# Nanobody mutations at a surface of a CENP-V/GFA domain-containing protein

A surface built largely from strands and loops, with nonpolar and charged side chains close together, posed a familiar chemical problem: a binder had to displace water and offer something as good in return to whatever it covered. The surface belonged to a CENP-V/GFA domain-containing protein from Dothideomycetidae, and the binder was a 119-residue nanobody. Every structure and binding outcome described here was predicted by computation, not measured.

Target sequence: MPGKGSCVCGQWTYEYDGEPGGVVVCHCIPCRKTAGSNGSFNMIIPQEKFKKLSGNDFLFERVGDSGKKVKYQNCATCATVMIANAEAMPGMLIVKGGTVDDPVEDAKHQPQMEIYRKNAPEWCTPWANAGQKEGGS

Starting nanobody: QWQLVESGGGLVQAGGSLRLSCTASGFTIDDFTMGWYRQTAGNEREWVAFILYDRFKFYADSVKGRFTISRDNAKNTVYLQMNSLKPEDTAVYYCAAEHDTDDESYKYWGQGTPVTVSS

A model of the two together, with the target as the first chain:
């Protein structure tokens, strides 16, 4: 049964086949800003398993400190950040985990790793069962 | 001085197998994203497989189910097991090590090892 998700207004929708290849909480500054949170829950999904079903894109591109690009697709109506496509992870999409619609499906996506942990404030307790990386590698 | 050295390439019949190895010297791969890329004449390098965060393995659709990437940090080595080889797998295969943090960014490439799959 494919996983399914949507933006806040419901216009931008997607599905993915199978399970995500990885579930990661990223504490890098851009992920904190796009999520509005101390950490962004990301599903790493191969592009061939992901299908956008509807909605108009607002496209935004940034260049990271390494010179590599990250391209975002947001809902053009409600601005929800839906996916990121990073040059550093070719062939993979970073799908924002909070956009999954079915809470039963969402509950299966316990984070497996935290990355950029060095940016988390001292009071942000690590996930007990997740691996920890100070940076992005 | 850092170095990545690939080995295990060569000529093989379609349907056969090869195991590529890539050993690092001058640095340890522990904090690197390790991957394999390939390049055919006149084309850009394309990714084949990589291991993200020492845990998640990803493969290009064209090799999924046939190729397996692995790493042994104690031996400072990454591997690519290539099974059920096809003529379209013919390419020069490159090992890559990438370290990309807020403070530092490196990408190291090996010299490449040729693989030829005859029909």
């Amino acid at each position: 049964m494919p996983g399914k998700g949507s933006c806040v207004c419901g216009q931008w929708t997607y599905e993915y086949d199978g399970e995500p290849g990885g579930v990661v909480v990223c504490h890098c500054i851009p992920c904190r800003k796009t999520a509005g949170s101390n950490g962004s829950f990301n599903m790493i999904i191969p592009q061939e398993k992901f299908k956008k079903l509807s909605g108009n894109d607002f496209l935004f591109e940034r260049v990271g400190d390494s010179g590599k690009k990250v391209k975002y697709q947001n809902c053009a109506t409600c601005a929800t950040v839906m996916i990121a496509n990073a040059e550093a992870m070719p062939g993979m999409l970073i799908v924002k985990g909070g956009t999954v619609d079915d809470p039963v499906e969402d509950a299966k996506h316990q984070p497996q790793m935290e990355i950029y942990r060095k940016n988390a404030p001292e009071w942000c307790t690590p996930w007990a069962n997740a691996g920890q990386k100070e940076g992005g590698s | 001085q850092w170095q990545l050295v690939e080995s295990g390439g060569g000529l093989v019949q379609a349907g056969g197998s090869l195991r590529l190895s890539c050993t690092a010297s001058g640095f340890t791969i522990d904090d690197f994203t390790m991957g394999w890329y390939r390049q055919t004449a006149g084309n850009e390098r394309e990714w084949v497989a990589f291991i993200l965060y020492d845990r998640f393995k990803f493969y290009a659709d064209s090799v999924k189910g046939r190729f397996t990437i692995s790493r042994d940090n104690a031996k400072n080595t990454v591997y690519l097991q290539m099974n059920s080889l096809k003529p379209e797998d013919t390419a020069v295969y490159y090992c890559a090590a990438e370290h990309d943090t807020d403070d530092e960014s490196y990408k190291y490439w090996g010299q490449g090892t040729p693989v030829t799959v005859s029909s």

Residues were numbered sequentially along each chain, not by an antibody scheme. Each mutant was made from, and compared with, the best binder so far, called the incumbent. The first incumbent was the starting design, which could not be placed reliably on the target.

## The CDR2 and CDR3 loops

Per the model, p.Tyr53Phe with p.Phe58Trp, both in CDR2, probably impaired recognition of the target. One mutation removed a hydroxyl and the other enlarged a ring. Neither mutant nor incumbent had a dependable pose, so contacts could not explain the decline or assign it to either change.

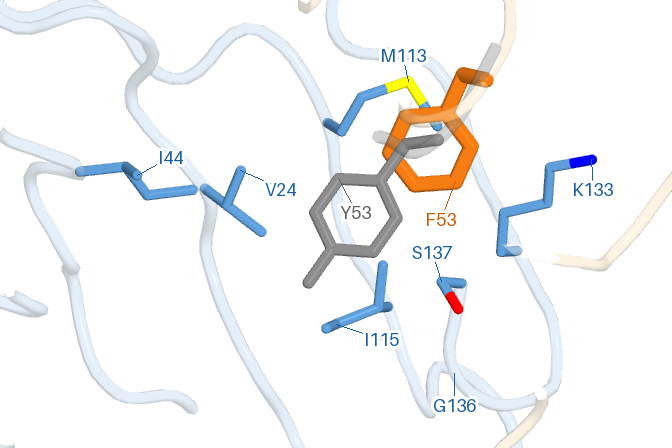
Close-up of p.Tyr53Phe, with the old side chain gray, the new one orange, and target Val24, Ile44, Met113, Ile115, Lys133, Gly136 and Ser137 blue. The close-ups each come from a single predicted structure, whose polar contacts are dashed; the text counts only contacts that most of the models share.

For the binder carrying p.Phe56Arg in CDR2, predicted association was disfavored relative to the incumbent. A nonpolar ring had become a flexible cation, which is costlier to bury, but the binding geometry remained too uncertain to confirm that explanation.

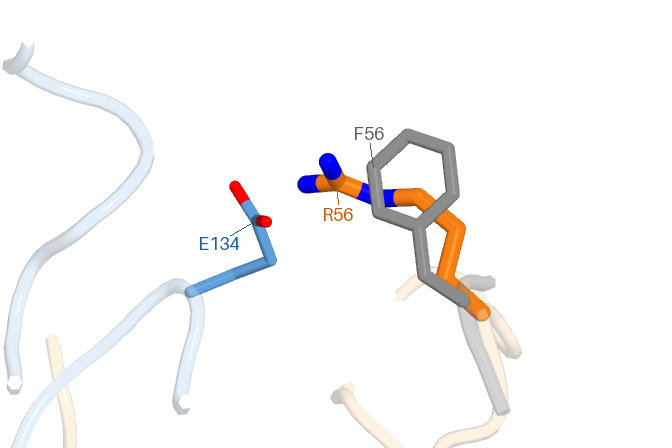
Close-up of p.Phe56Arg with target Glu134, the old binder laid onto the new pose.

With p.Tyr59His in CDR2, binding was expected to stay level with the incumbent. This mutant could be placed on the target, but its histidine only grazed target Glu48 and apparently added little. The mutation was not kept.

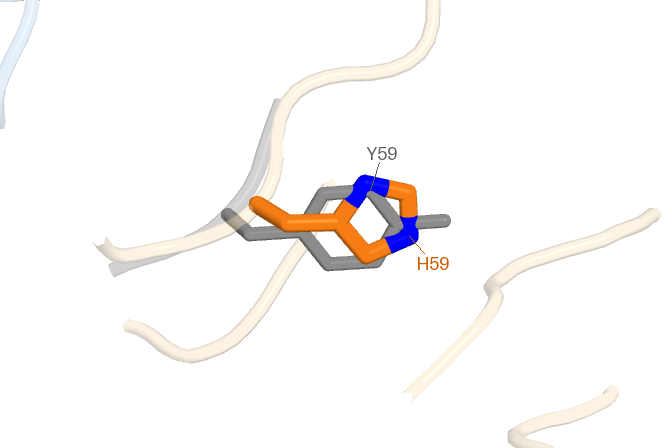
Close-up of p.Tyr59His, with no target residue near enough to draw.

The interface after p.His99Tyr in CDR3 was plausibly as stable as before in the prediction. The larger ring made only marginal contact with target Ser137, which suggested that it buried little useful surface. The starting design remained the incumbent.

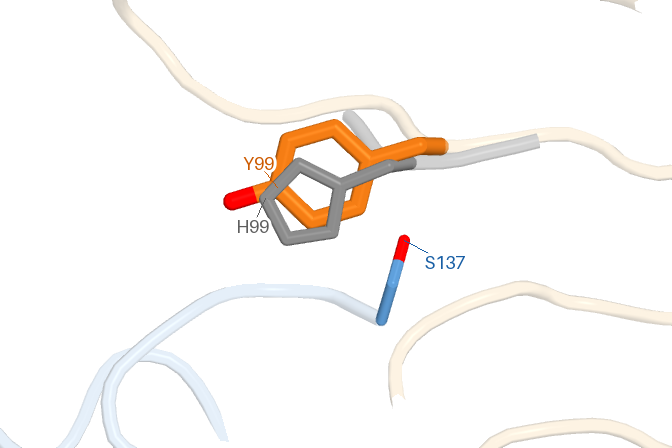
Close-up of p.His99Tyr with target Ser137.

The binder was modified through p.Tyr53Trp in CDR2 and p.Glu98Lys in CDR3, and its predicted affinity fell. A bulkier ring arrived together with a charge reversal. Their effects could not be separated, and no trustworthy pose was available before or after.

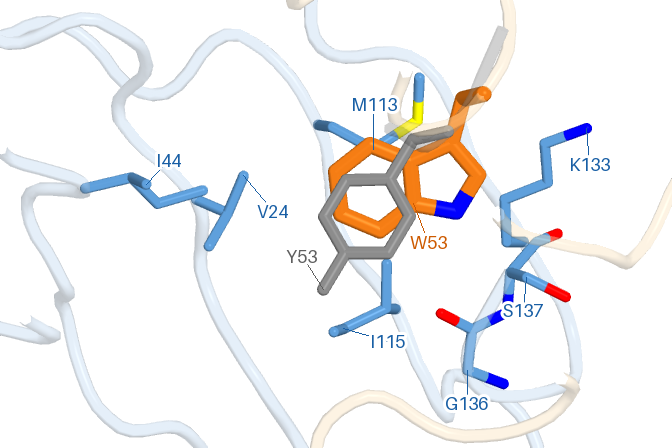
Close-up of p.Tyr53Trp with target Val24, Ile44, Met113, Ile115, Lys133, Gly136 and Ser137.

## CDR2 and the target's strands

According to the model, p.Phe50Val in CDR2 probably enhanced recognition of the target. The binder now adopted a defined pose, with its Val50 resting against target Met92. Valine kept the position nonpolar while taking less room, so the phenylalanine may have been preventing the surfaces from closing together. This mutant became the incumbent.

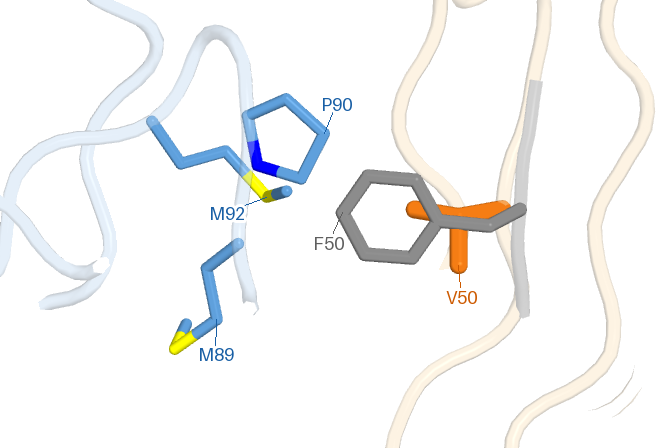
Close-up of p.Phe50Val with target Met89, Pro90 and Met92.

For the binder carrying p.Arg55Asn in CDR2, computed association was strongly disfavored. Binder Arg55 had hydrogen-bonded to the backbone of target Gln112 and lain against both that residue and target Met113. The much shorter asparagine probably could not provide the same reach and packing, and the mutant had no reliable placement.

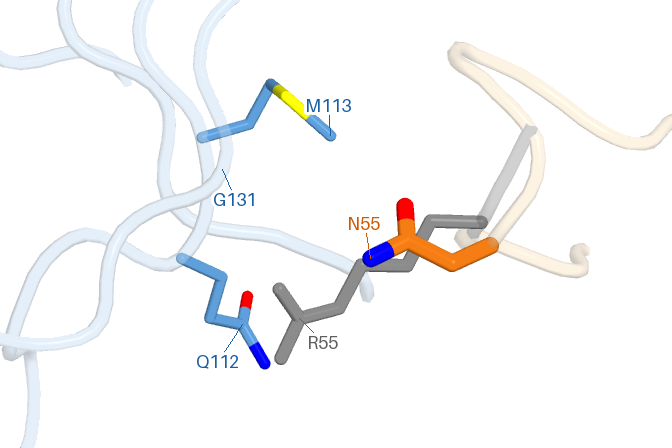
Close-up of p.Arg55Asn with target Gln112, Met113 and Gly131.

Once p.Phe58Ser was introduced in CDR2, binding was expected to decrease sharply. The binder's ring had covered a nonpolar patch formed by target Gly21, Ile44, Pro46 and Met92. Small, polar serine presumably left that patch uncovered, and the pose became uncertain.

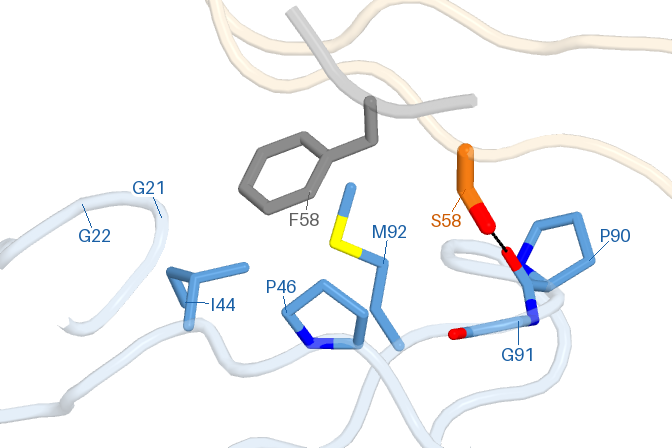
Close-up of p.Phe58Ser with target Gly21, Gly22, Ile44, Pro46, Pro90, Gly91 and Met92.

## The central stretches of CDR3 and CDR2

The modelled interface after p.Thr101Asp in CDR3 was plausibly more stable. Threonine had made no consistent contact, whereas aspartate formed a salt bridge with target Lys118. In CDR1, binder Asp30 gained a backbone hydrogen bond to target Lys133 and binder Asp31 a salt bridge with it, while binder Glu98 in CDR3 lost its bridge to target Lys68. Pairing a previously idle position with a lysine probably helped outweigh that loss. The mutation was carried forward alongside p.Phe50Val.

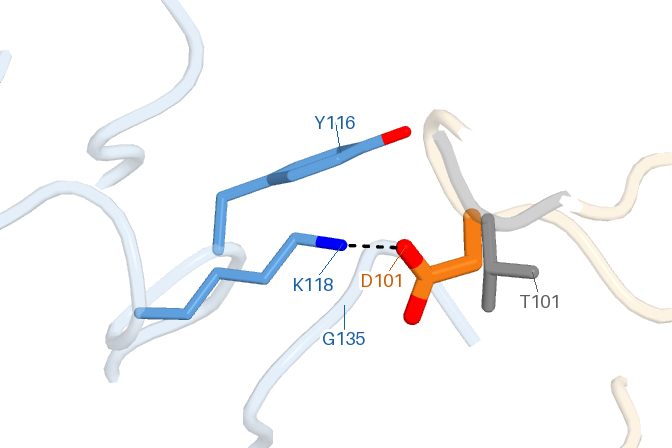
Close-up of p.Thr101Asp with target Tyr116, Lys118 and Gly135.

The binder was altered through p.Asp102Phe in CDR3, and its predicted affinity fell steeply. The aspartate had leaned on target Tyr116 and formed its own salt bridge with target Lys118. Phenylalanine could in principle pack against a tyrosine, but it offered the lysine no opposite charge and may have been too bulky. No convincing pose remained.

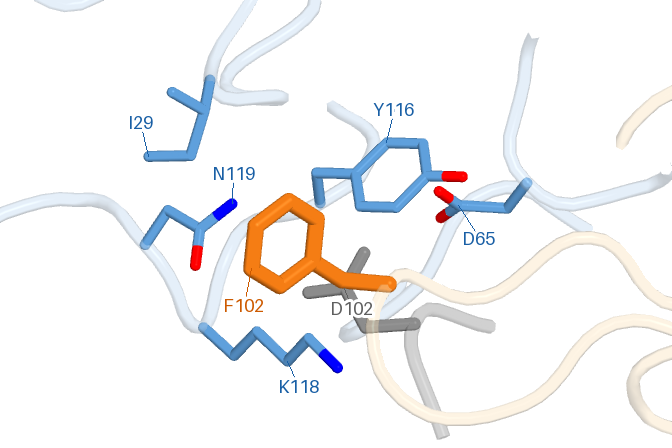
Close-up of p.Asp102Phe with target Ile29, Asp65, Tyr116, Lys118 and Asn119.

Per the model, p.Leu52Phe in CDR2 with p.Asp101Lys in CDR3 probably impaired recognition severely. Binder Leu52 had only brushed target Ile44, Met89 and Met92, while binder Asp101 had paired with target Lys118. The mutant could not be positioned with confidence. Turning that attraction into repulsion was a likely cause, although crowding by the new ring could also have contributed.

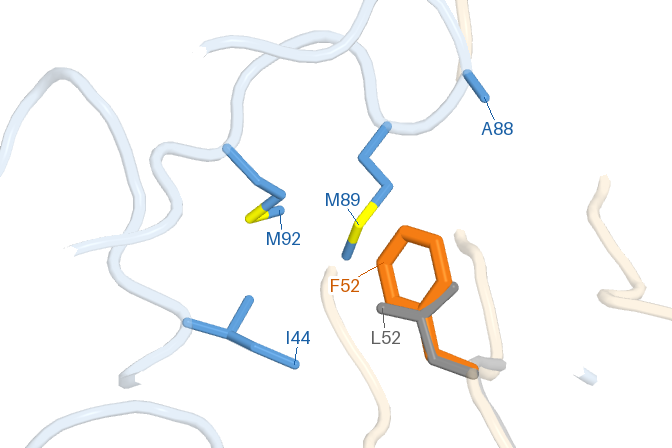
Close-up of p.Leu52Phe with target Ile44, Ala88, Met89 and Met92.

For the binder carrying p.Phe56Leu in CDR2, predicted association was heavily disfavored relative to the incumbent. The phenylalanine had sat against target Gly22, Val24, Gln112 and Met113, and with leucine the complex lost its defined arrangement. Since leucine is also hydrophobic, the ring's broad, flat shape seemed to matter, a reading consistent with the earlier arginine mutant.

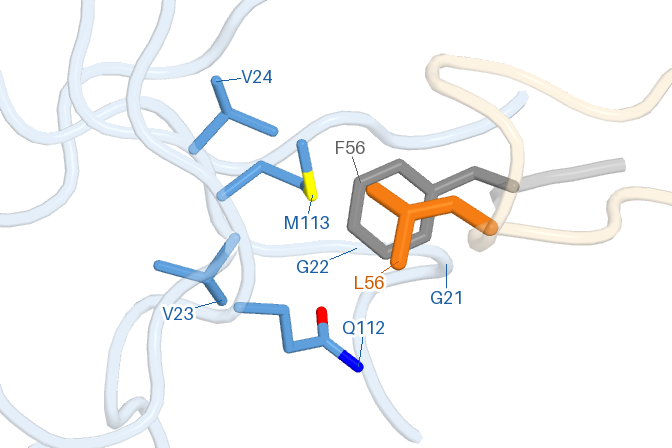
Close-up of p.Phe56Leu with target Gly21, Gly22, Val23, Val24, Gln112 and Met113.

## CDR3 and the target's loops

With p.Ser105Lys in CDR3, binding was expected to decrease. Lysine packed against target Ser66, which serine had only skimmed, but the binder's framework Trp47 lost contact with target Gly91. The longer, charged side chain may have shifted the binder enough to cancel its local gain.

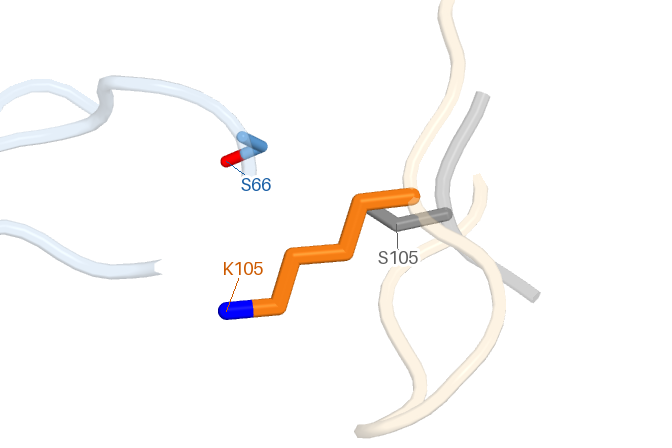
Close-up of p.Ser105Lys with target Ser66.

The predicted interface after p.Tyr53Arg in CDR2 and p.Asp102Arg in CDR3 was plausibly far less stable. Binder Tyr53 had covered target Val24, Met113 and Ile115, and binder Asp102 had engaged target Tyr116 and Lys118. One arginine brought charge to a nonpolar patch and the other replaced a lysine's acidic partner. Either could have explained why no credible pose emerged.

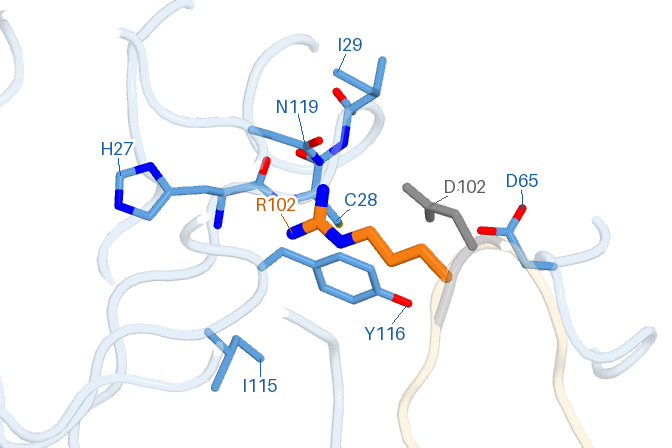
Close-up of p.Asp102Arg with target His27, Cys28, Ile29, Asp65, Ile115, Tyr116 and Asn119, the mutant laid onto the earlier design's pose.

The binder was modified through p.Glu98Asp and p.Lys107Asp, both in CDR3, and its predicted affinity rose. Binder Lys107 had held a positive charge near target Lys68, where aspartate now formed a salt bridge. Position 98 stayed peripheral, lightly touching target Ser137 before and target Lys68, Ala88 and Ser137 afterward. Binder Asp100 also gained packing against target Tyr116 and Gly136, and binder Asp102 a backbone hydrogen bond to the same tyrosine. Replacing repulsion with attraction was a reasonable explanation, but neither mutation was tested alone. Both entered the incumbent.

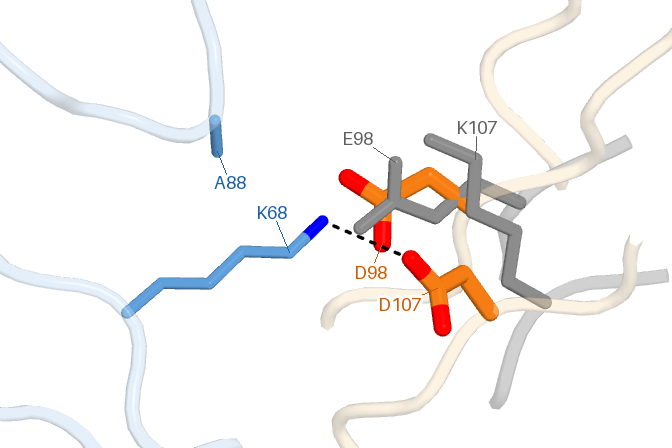
Close-up of p.Glu98Asp and p.Lys107Asp with target Lys68 and Ala88.

In the model, p.Asp100Thr in CDR3 probably impaired recognition greatly. Threonine retained the backbone hydrogen bonds with target Gly136 and Ser137, but lost aspartate's hydrogen bond to target Tyr116 and its packing against that tyrosine and Gly136. Backbone hydrogen bonds from binder Asp30 to target Lys133 and from binder Asp102 to target Tyr116 also disappeared. The carboxylate appeared to support a wider network that a neutral, branched side chain could not sustain.

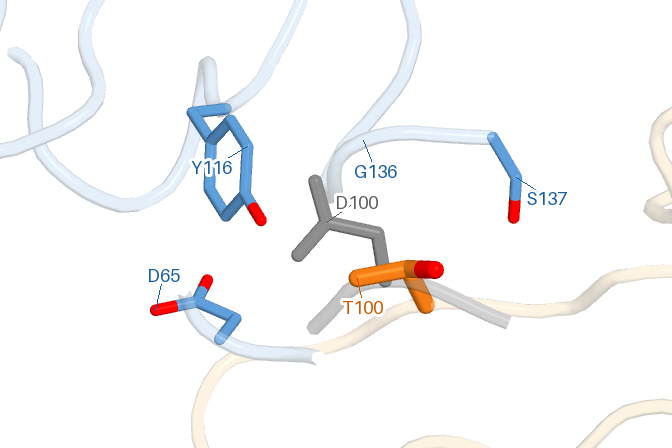
Close-up of p.Asp100Thr with target Asp65, Tyr116, Gly136 and Ser137.

## The patch around target Ile44 and Pro46

For the binder carrying p.Phe58Ile in CDR2, computed association was strongly disfavored. Isoleucine still met target Gly21 and Met92 but no longer reached Ile44 or Pro46. Binder Tyr37, Leu52 and Tyr53 picked up packing against target Pro90, Met89 and Ile44, respectively. Meanwhile, binder Trp47 came away from target Pro90 and Gly91, and binder Asp30 lost its backbone hydrogen bond to target Lys133. The interface seemed to resettle around the smaller residue without recovering what the ring had supplied.

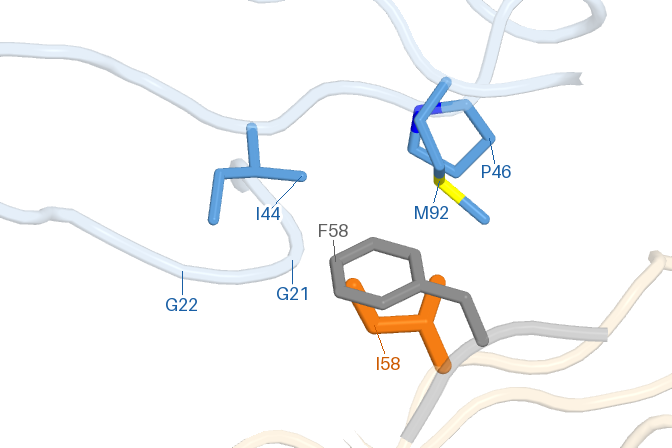
Close-up of p.Phe58Ile with target Gly21, Gly22, Ile44, Pro46 and Met92.

Once p.Phe58Leu was considered at the same position, binding was expected to fall far below that of the incumbent. Where phenylalanine had spanned target Gly21, Ile44, Pro46 and Met92, leucine yielded no dependable pose. Taken with the serine and isoleucine mutants, this suggested that the patch needed the breadth of a ring as well as nonpolar character.

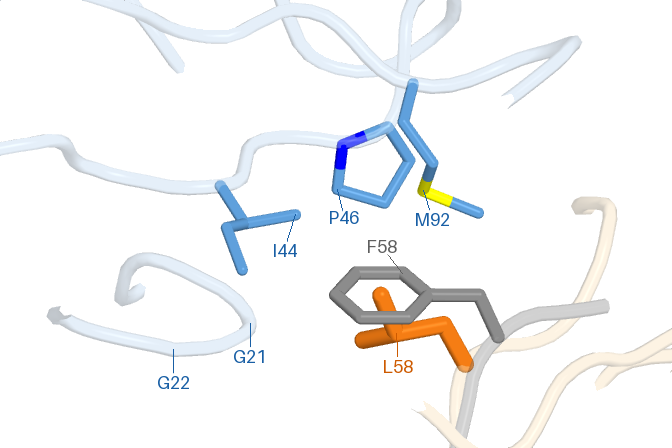
Close-up of p.Phe58Leu with target Gly21, Gly22, Ile44, Pro46 and Met92.

## The whole interface

The best design overall carried p.Phe50Val, p.Glu98Asp, p.Thr101Asp and p.Lys107Asp. Its predicted binding was far better than that of the starting design, although its interface was modelled with only moderate confidence.

Final nanobody: QWQLVESGGGLVQAGGSLRLSCTASGFTIDDFTMGWYRQTAGNEREWVAVILYDRFKFYADSVKGRFTISRDNAKNTVYLQMNSLKPEDTAVYYCAADHDDDDESYDYWGQGTPVTVSS

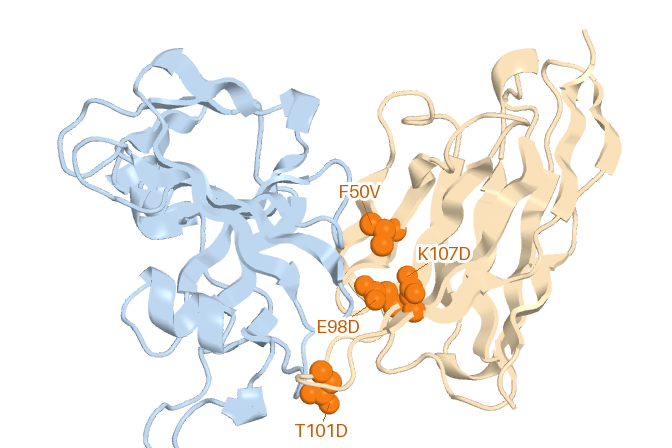
The whole final complex, with the target pale blue, the binder pale orange and the side chains that differ from the start shown as orange spheres.

Several contacts in this complex came from positions that were never mutated. Binder Asp30 and Asp31 made backbone hydrogen bonds to target Lys133 and Ser137, respectively, and binder Asp54 formed a salt bridge with that lysine. In the framework, Trp47 lay against target Pro90 and Gly91, and Lys64 paired with target Glu48, which also sat close to the like charge of binder Asp61.

Against the target's strands, the predictions favored a closely fitted, aromatic CDR2. That meant phenylalanines at binder positions 56 and 58, a long hydrogen-bond donor in Arg55, and compact valine rather than phenylalanine at 50. Binder Tyr53 added further packing, though it was only ever changed alongside another residue. Against the target's loops, they favored an acidic CDR3, with Asp100 bonded to target Tyr116, Asp101 and Asp102 paired with target Lys118, and Asp107, introduced with Asp98, facing target Lys68.

The predictions disfavored smaller replacements at binder positions 55, 56 and 58, including hydrophobic substitutes for the rings, as well as loss of the carboxylate at 100 or 102. Every mutant that added lysine or arginine to CDR3, alone or with another mutation, was also predicted to bind less well.